Biochemist: The target is transcription initiation factor TFB from Natrinema, with this sequence: MNVELELPAQPIAATDRILRLATELEVPDHVRRRALELAQRACERGLTIGCRPSGVAAGCLYLAAQRVGLCLSQQRIADIASTSPNTLRSRRDELLEIDT

The starting minibinder is: SLEERKKLYDEMKATLEKFKNLKDIKLRAALQDLIGQKGQQLLGNGPKAFASPEEAAKFAESVKKEFEKIVAKMEKAAAQ

Predicted starting complex, target first:
Amino acid sequence: MNVELELPAQPIAATDRILRLATELEVPDHVRRRALELAQRACERGLTIGCRPSGVAAGCLYLAAQRVGLCLSQQRIADIASTSPNTLRSRRDELLEIDT
Amino acid sequence: SLEERKKLYDEMKATLEKFKNLKDIKLRAALQDLIGQKGQQLLGNGPKAFASPEEAAKFAESVKKEFEKIVAKMEKAAAQ
């Protein structure tokens, strides 16, 4: 019964941040989709508990871009997402365990 | 100098392209991380200006050392 169970607010807010990041960085659609999938998986696995949505979004987008060989600036992503490169890397490292 | 730092930046990006088909994704990611973390600072676009030319040279040398370690591993992995 998933209709009465609410997703944690962080994955929903991370979704909005990912969409904004993907637009501003002009990444391909498949990178955007993979970043959204990573955010959903992270929420399902409890990895986003206690994390700000901006950091989750930055980590998801950076990892998705890494996987297809895009060389994005960590500082630029962090600036757009209103987070830090340290936070971006921390969230990215946590996501590595669920990225297949 | 800025010219030397730009050459290093360009070399790192060219190396990433050279090894784009390398199966070891961790080595490719390590180079991507180096470029993503420190590339803009090499180009003078970082959040802080260098305090002196000596600090810029030290930064560039540290990046060059990291880059050389990654390249050595990539070349070894590609030879296998």

Structural biologist: Every structure and outcome here is a computed prediction, with nothing measured in a lab.

Biochemist: The first mutant has glycine in place of Gln32, on the binder's second helix. The glutamine rests against the target's Gln66 and hydrogen-bonds to the target backbone at Gln66 and Leu70. What is the prediction for complex formation?

Structural biologist: It is predicted to be disfavoured, and no reliable bound structure emerges. Glycine has no side chain to make those contacts and may also loosen the helix. The starting design remains our baseline, the best so far, on which each mutant is built.

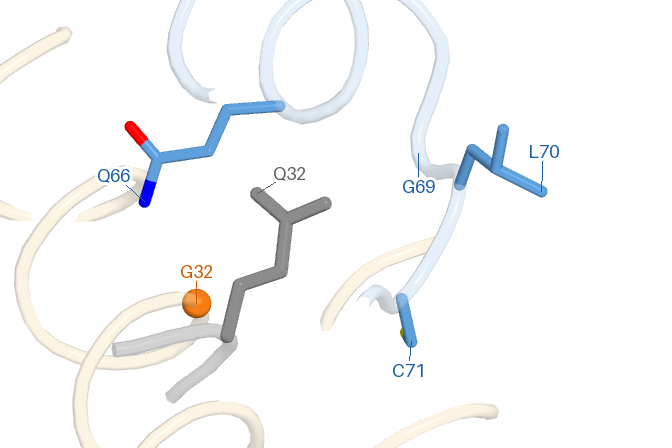
Glycine in place of Gln32 near target Gln66 and Leu70, with the old side chain gray, the new residue orange and target residues blue. Each close-up shows one of several predicted models, with close polar atoms joined by dashes; a bond that most other predictions lack is treated as absent in the text.

Biochemist: Take asparagine in place of Gly36, a turn along that helix, where the binder's backbone hydrogen-bonds to that of target Gln74. How does it compare with the baseline?

Structural biologist: It probably underperforms, and its placement on the target is uncertain. The two backbones come close here, so I infer that asparagine is too large for the gap.

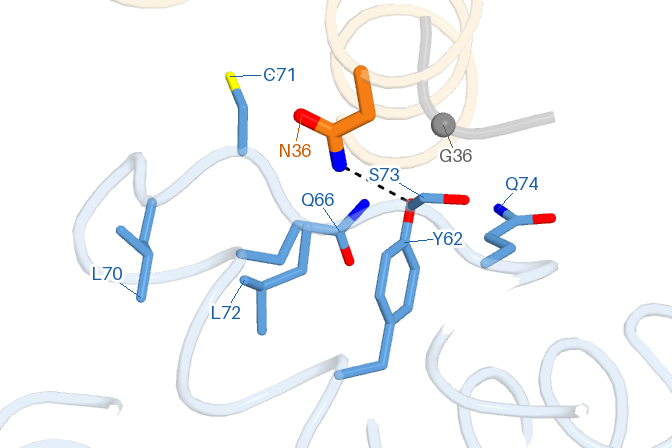
Asparagine in place of Gly36, with target Tyr62, Leu72 and Gln74.

Biochemist: Binder Asp33 hydrogen-bonds to the target's Tyr62 and Gln66 and forms a salt bridge with its Arg92. Could threonine in its place weaken the interaction?

Structural biologist: Yes, weaker binding is predicted, with no dependable arrangement of the pair. Threonine is uncharged, so it cannot keep the salt bridge, and its hydroxyl may be a poor substitute in the hydrogen bonds.

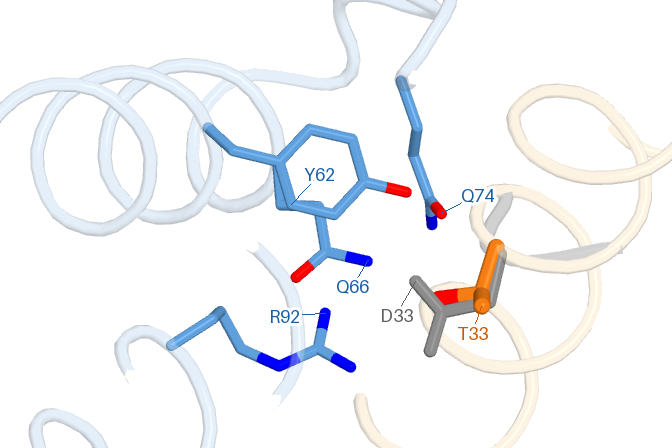
Threonine in place of Asp33, overlaid on the earlier pose beside target Tyr62, Gln66 and Arg92.

Biochemist: What should alanine in place of Ile25 do to complex formation? That isoleucine, earlier in the second helix, only grazes target Arg67.

Structural biologist: Complex formation is predicted to be disfavoured, and the binder has no clear placement. So faint a contact does not readily explain the loss.

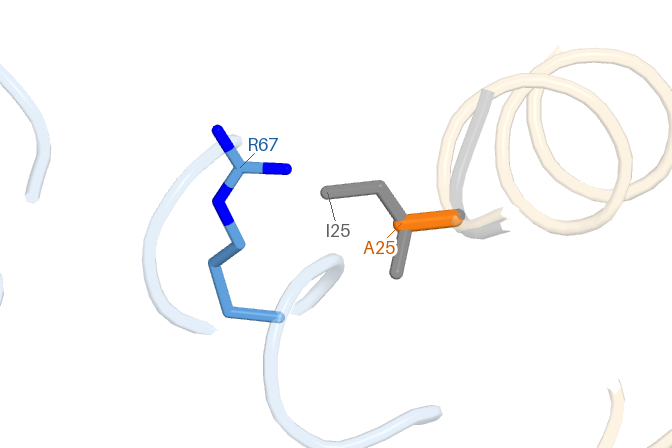
Alanine in place of Ile25, overlaid on the earlier pose beside target Arg67.

Biochemist: How does arginine in place of Gln32 measure up, given the glutamine's hydrogen bonds to the target backbone at Gln66 and Leu70?

Structural biologist: It probably falls short of the baseline. There is no trustworthy structure to inspect, but a long, positively charged side chain may fit poorly where the target's helix gives way to a loop.

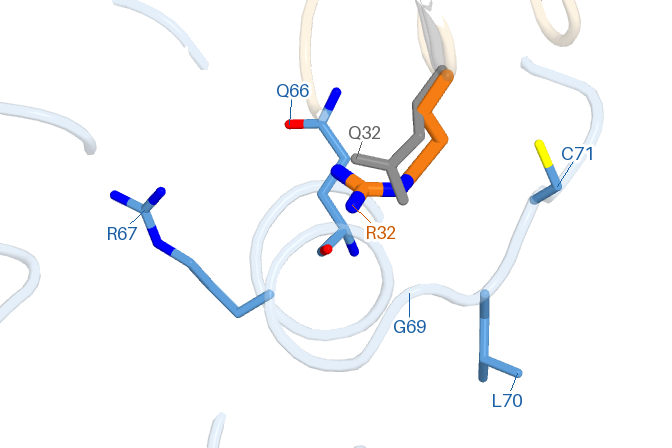
Arginine in place of Gln32, overlaid on the earlier pose near target Gln66, Arg67 and Leu70.

Biochemist: Could tyrosine in place of Asp33, the partner of the target's Tyr62, Gln66 and Arg92, weaken the interaction?

Structural biologist: Yes, it is expected to, and the binding geometry is unresolved. Threonine and tyrosine differ greatly in size but both lack the charge, which suggests that this polar cluster prefers a compact carboxylate.

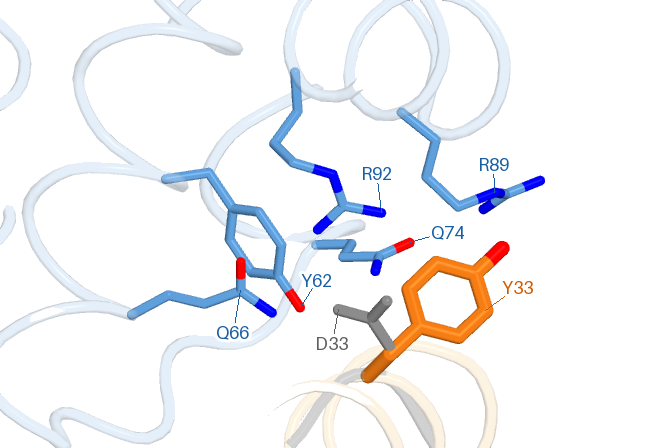
Tyrosine in place of Asp33, overlaid on the earlier pose with target Tyr62, Gln66 and Arg92.

Biochemist: Binder Ile35 lies against Cys71 in the target's loop. What is predicted for complex formation with tyrosine in its place?

Structural biologist: It should be disfavoured, with no convincing bound structure. Isoleucine offers the cysteine a modest hydrophobic surface, and a large aromatic ring may not fit the same space.

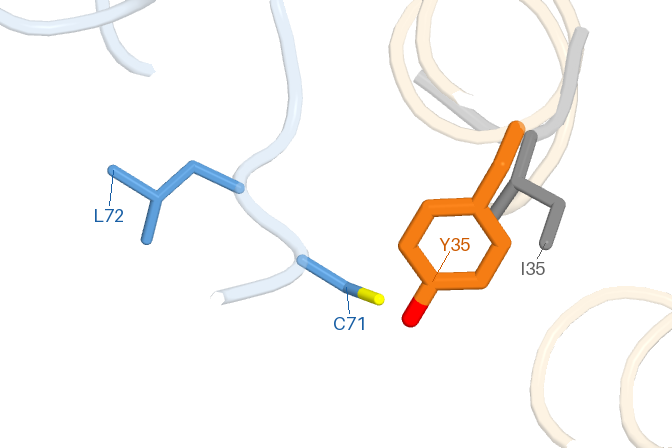
Tyrosine in place of Ile35, beside target Cys71 and Leu72.

Biochemist: Evaluate leucine in place of Ala29, a second-helix residue that just brushes target Gln66.

Structural biologist: It probably outperforms the baseline. The leucine nestles against the target's Gln66 and Leu96, apparently covering hydrophobic surface that alanine cannot reach. Elsewhere, binder Ile25 settles against target Arg67, while binder Leu16 loses its packing against target Cys71. This mutant becomes the baseline.

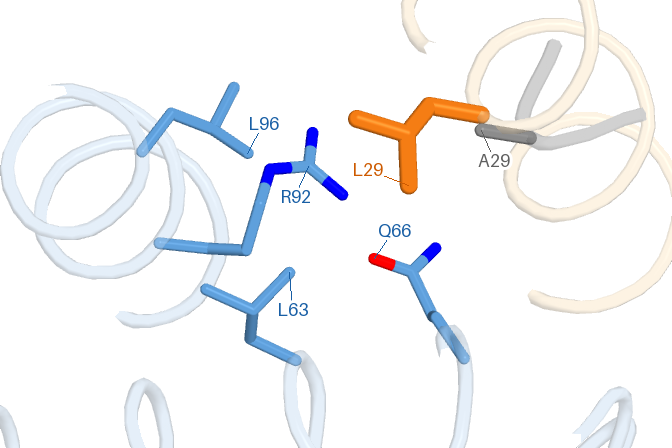
Leucine in place of Ala29, with target Leu63, Gln66, Arg92 and Leu96.

Biochemist: Consider valine in place of Leu16 together with tryptophan in place of Leu29. Leu16, on the first helix, now skims target Gly69 and Cys71, while Leu29 meets target Gln66 and Leu96. Could the pair weaken the interaction?

Structural biologist: Unlikely; predicted binding stays similar. Valine keeps the same faint contacts. Tryptophan adds the target's Leu63 and Arg92 to leucine's partners, but binder Ile25 loses its packing against target Arg67. Gains and losses may cancel, and neither mutation is kept.

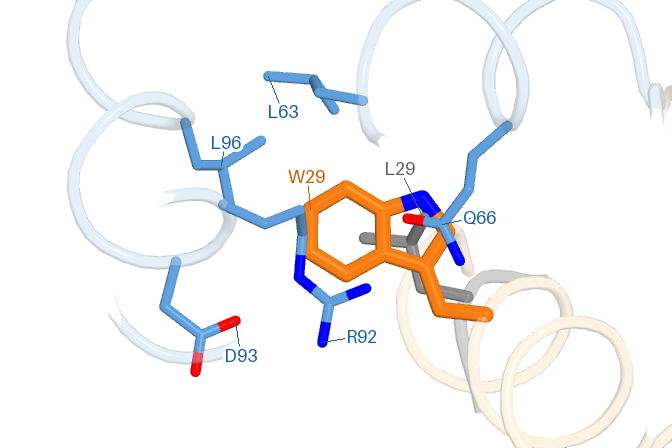
Tryptophan in place of Leu29, with target Leu63, Gln66, Arg92 and Leu96.

Biochemist: What happens to complex formation with arginine in place of Gln32 and glutamate in place of Gln37? In this baseline, Gln32 touches target Gln66 and hydrogen-bonds to its backbone, and Gln37, on the same helix, leans on target Gln74 and Arg89.

Structural biologist: It is predicted to be strongly disfavoured, leaving no reliable structure. Arginine is a suspect, since it is also unfavourable alone in the starting design, but this mutant cannot separate the two effects.

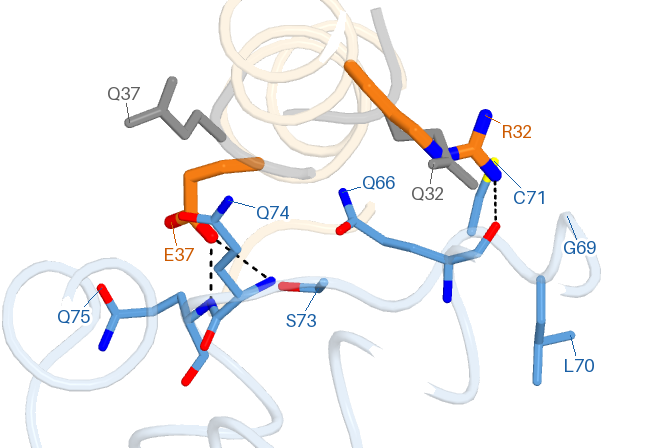
Arginine in place of Gln32 and glutamate in place of Gln37, near target Gln66, Cys71 and Gln74.

Biochemist: How does methionine in place of Gln32 compare with the baseline, where the glutamine has that contact and hydrogen bond with target Gln66?

Structural biologist: It probably matches it. Methionine gives up the hydrogen bond but lies against the target's Gln66, Gly69 and Cys71. A neutral, flexible side chain of similar length seems able to compensate through packing. The baseline keeps glutamine.

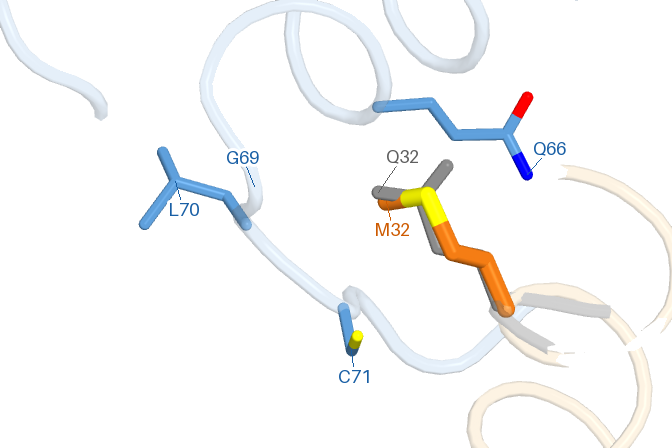
Methionine in place of Gln32, with target Gln66, Gly69 and Cys71.

Biochemist: Could arginine in place of Lys7, with aspartate in place of Gln40, weaken the interaction? Lys7, on the first helix, has no consistent target contact, and Gln40, on the second, only just reaches target Ser73.

Structural biologist: Unlikely; the pair is predicted to strengthen it. Binder Asp40 hydrogen-bonds to target Ser73, while binder Arg7 finds no lasting partner. A carboxylate is a good acceptor, so that bond is a plausible reason, though neither mutation is examined alone. Both enter the baseline.

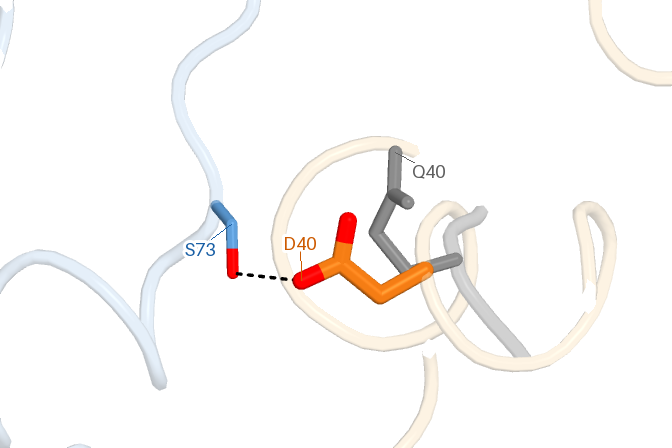
Aspartate in place of Gln40, beside target Ser73.

Biochemist: Binder Gln37 now rests on target Gln74. What would isoleucine in its place do to complex formation?

Structural biologist: It is predicted to disfavour it. Isoleucine contacts the target's Gln74 and Arg89, and binder Asp33 gains a hydrogen bond to that same Gln74, so the contacts do not explain the decline. A branched hydrophobic residue may be ill suited to such polar neighbours.

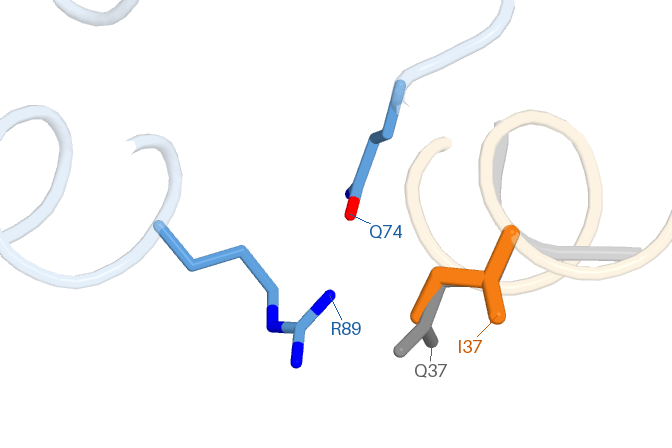
Isoleucine in place of Gln37, with target Gln74 and Arg89.

Biochemist: How does serine in place of Gly36 fare against the baseline? The glycine has its backbone hydrogen bond to target Gln74.

Structural biologist: It probably does better. Serine keeps that bond, sits against target Tyr62 and adds a hydrogen bond to the backbone of target Leu72. Binder Gln32 also gains contact with target Cys71. Serine seems small enough for the gap while offering the loop a hydroxyl, and it is carried forward.

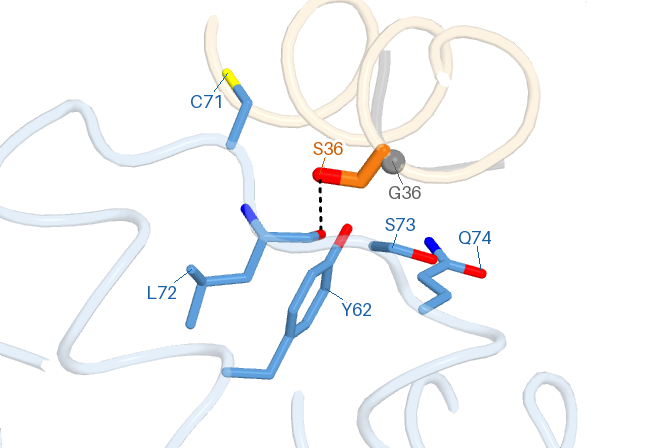
Serine in place of Gly36, with target Tyr62, Leu72 and Gln74.

Biochemist: Could aspartate in place of Ser36 weaken the interaction, given serine's contacts with the target's Tyr62, Leu72 and Gln74?

Structural biologist: Yes, predicted binding is far weaker. Aspartate touches and hydrogen-bonds to target Gln74, but serine's bonds to the loop backbone and its contact with target Tyr62 are gone. Binder Gln32 loses its hold on target Gln66 and Cys71. Instead, binder Leu16 meets that cysteine, while binder Ile25 touches target Gln66 and binder Arg28 bonds to its backbone. I infer that the larger, charged group pushes the binder out of register.

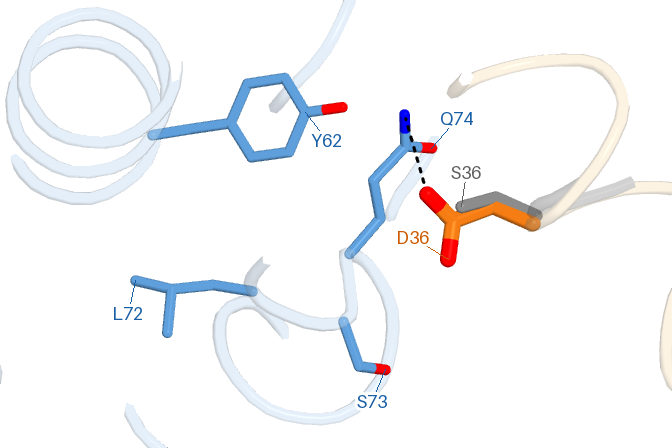
Aspartate in place of Ser36 near target Tyr62, Leu72 and Gln74, with the old binder overlaid on the new pose.

Biochemist: Predict complex formation with glutamate in place of Gln32 and leucine in place of Ser36. The glutamine engages target Gln66 and Cys71, and the serine target Tyr62, Leu72 and Gln74.

Structural biologist: It is expected to be heavily disfavoured, with no credible placement of the binder. Leucine may crowd the loop, and glutamate's side chain cannot donate a hydrogen bond to a backbone carbonyl. Either or both could be responsible.

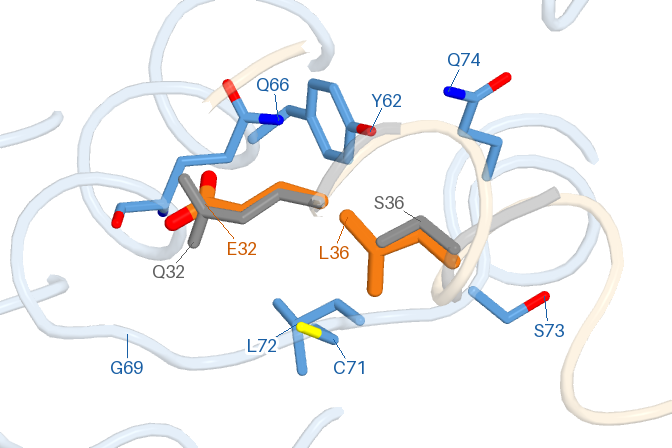
Leucine in place of Ser36 and glutamate in place of Gln32, overlaid on the earlier pose near target Tyr62, Gln66 and Leu72.

Biochemist: Evaluate arginine in place of Ser36, again at the site formed by the target's Tyr62, Leu72 and Gln74.

Structural biologist: It probably performs far below the baseline, and no well-defined complex results. Such a long, charged side chain likely prevents the close approach of the two backbones.

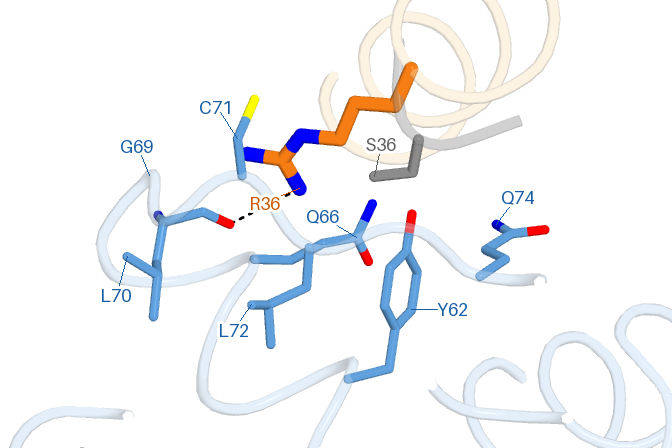
Arginine in place of Ser36, with target Tyr62, Cys71, Leu72 and Gln74.

Biochemist: Could glutamate in place of Gln37, with lysine in place of Ala72, weaken the interaction? Gln37 touches target Gln74, while the binder's Ala72, on its third helix, makes no regular contact with the target.

Structural biologist: Unlikely; modelled binding is about the same. Glutamate only grazes target Gln74 and Arg89, and the lysine has no stable partner on the target. Close packing at binder position 37 appears dispensable in this setting. Neither mutation is retained.

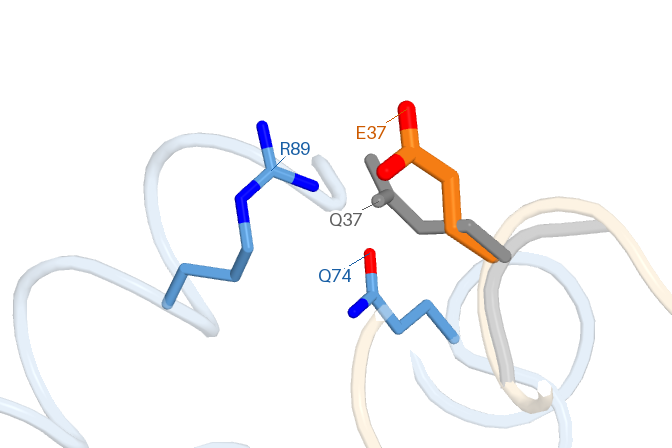
Glutamate in place of Gln37, with target Gln74 and Arg89.

Biochemist: What is the outlook for complex formation with tyrosine in place of Ser36 and aspartate in place of Gln37? Both existing residues contact target Gln74, and the serine also meets target Tyr62 and Leu72.

Structural biologist: It is predicted to be strongly disfavoured, and the bound arrangement is uncertain. Crowding by tyrosine would agree with the other large residues at binder position 36, although the aspartate may contribute.

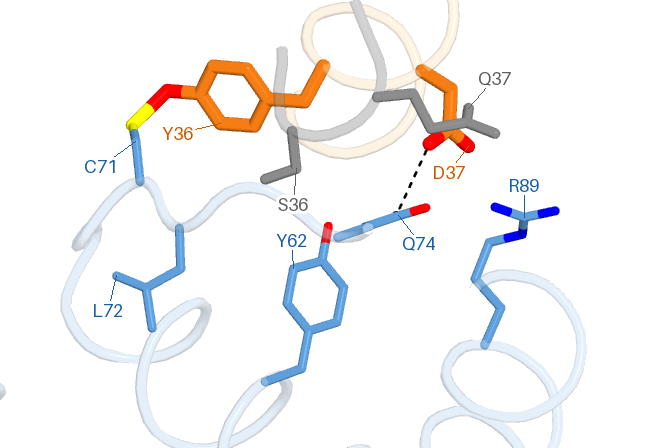
Tyrosine in place of Ser36 and aspartate in place of Gln37, near target Tyr62, Leu72, Gln74 and Arg89.

Biochemist: Which design comes out best overall?

Structural biologist: The one with arginine in place of Lys7, leucine in place of Ala29, serine in place of Gly36 and aspartate in place of Gln40. It is predicted to be far better than the start, with a confidently modelled interface. Its sequence is: SLEERKRLYDEMKATLEKFKNLKDIKLRLALQDLISQKGDQLLGNGPKAFASPEEAAKFAESVKKEFEKIVAKMEKAAAQ

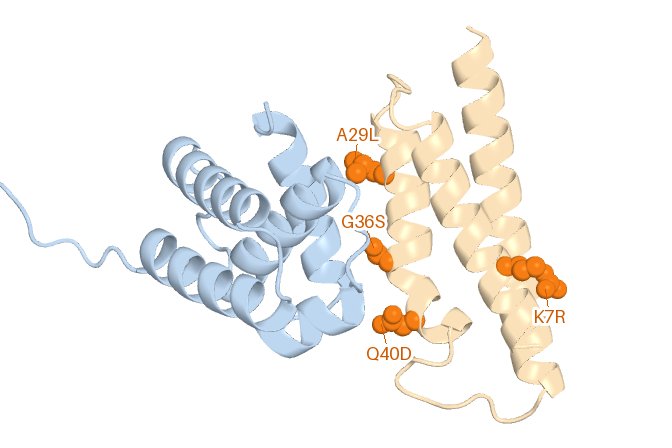
The whole final complex, with the target pale blue, the binder pale orange and side chains that differ from the start as orange spheres.

Biochemist: So what does this target want from a binder?

Structural biologist: The predictions favour an interface carried by the binder's second helix. Position 36 is especially selective: serine fits against target Tyr62 and bonds to the target backbone at Leu72 and Gln74, glycine does less well, and every mutant with something larger there fares worse. Position 33 favours aspartate, serving the target's Tyr62, Gln66 and Arg92. Position 32 suits a neutral side chain of medium length, glutamine or methionine, against target Gln66 and Cys71.

Around these, the predictions favour aliphatic packing: binder Ile25 on target Arg67, binder Leu29 on target Gln66 and Leu96, and binder Ile35 on target Cys71. Position 37 suits glutamine and appears to tolerate glutamate. Aspartate at 40 may help, but it arrives together with arginine at 7, and its bond to target Ser73 is not among the final design's main contacts.

They argue against bulk or charge at 36, glycine or arginine at 32, losing the carboxylate at 33, alanine at 25, tyrosine at 35 and isoleucine at 37. Extra contacts alone, as in the mutant with tryptophan at 29, do not guarantee better predicted binding.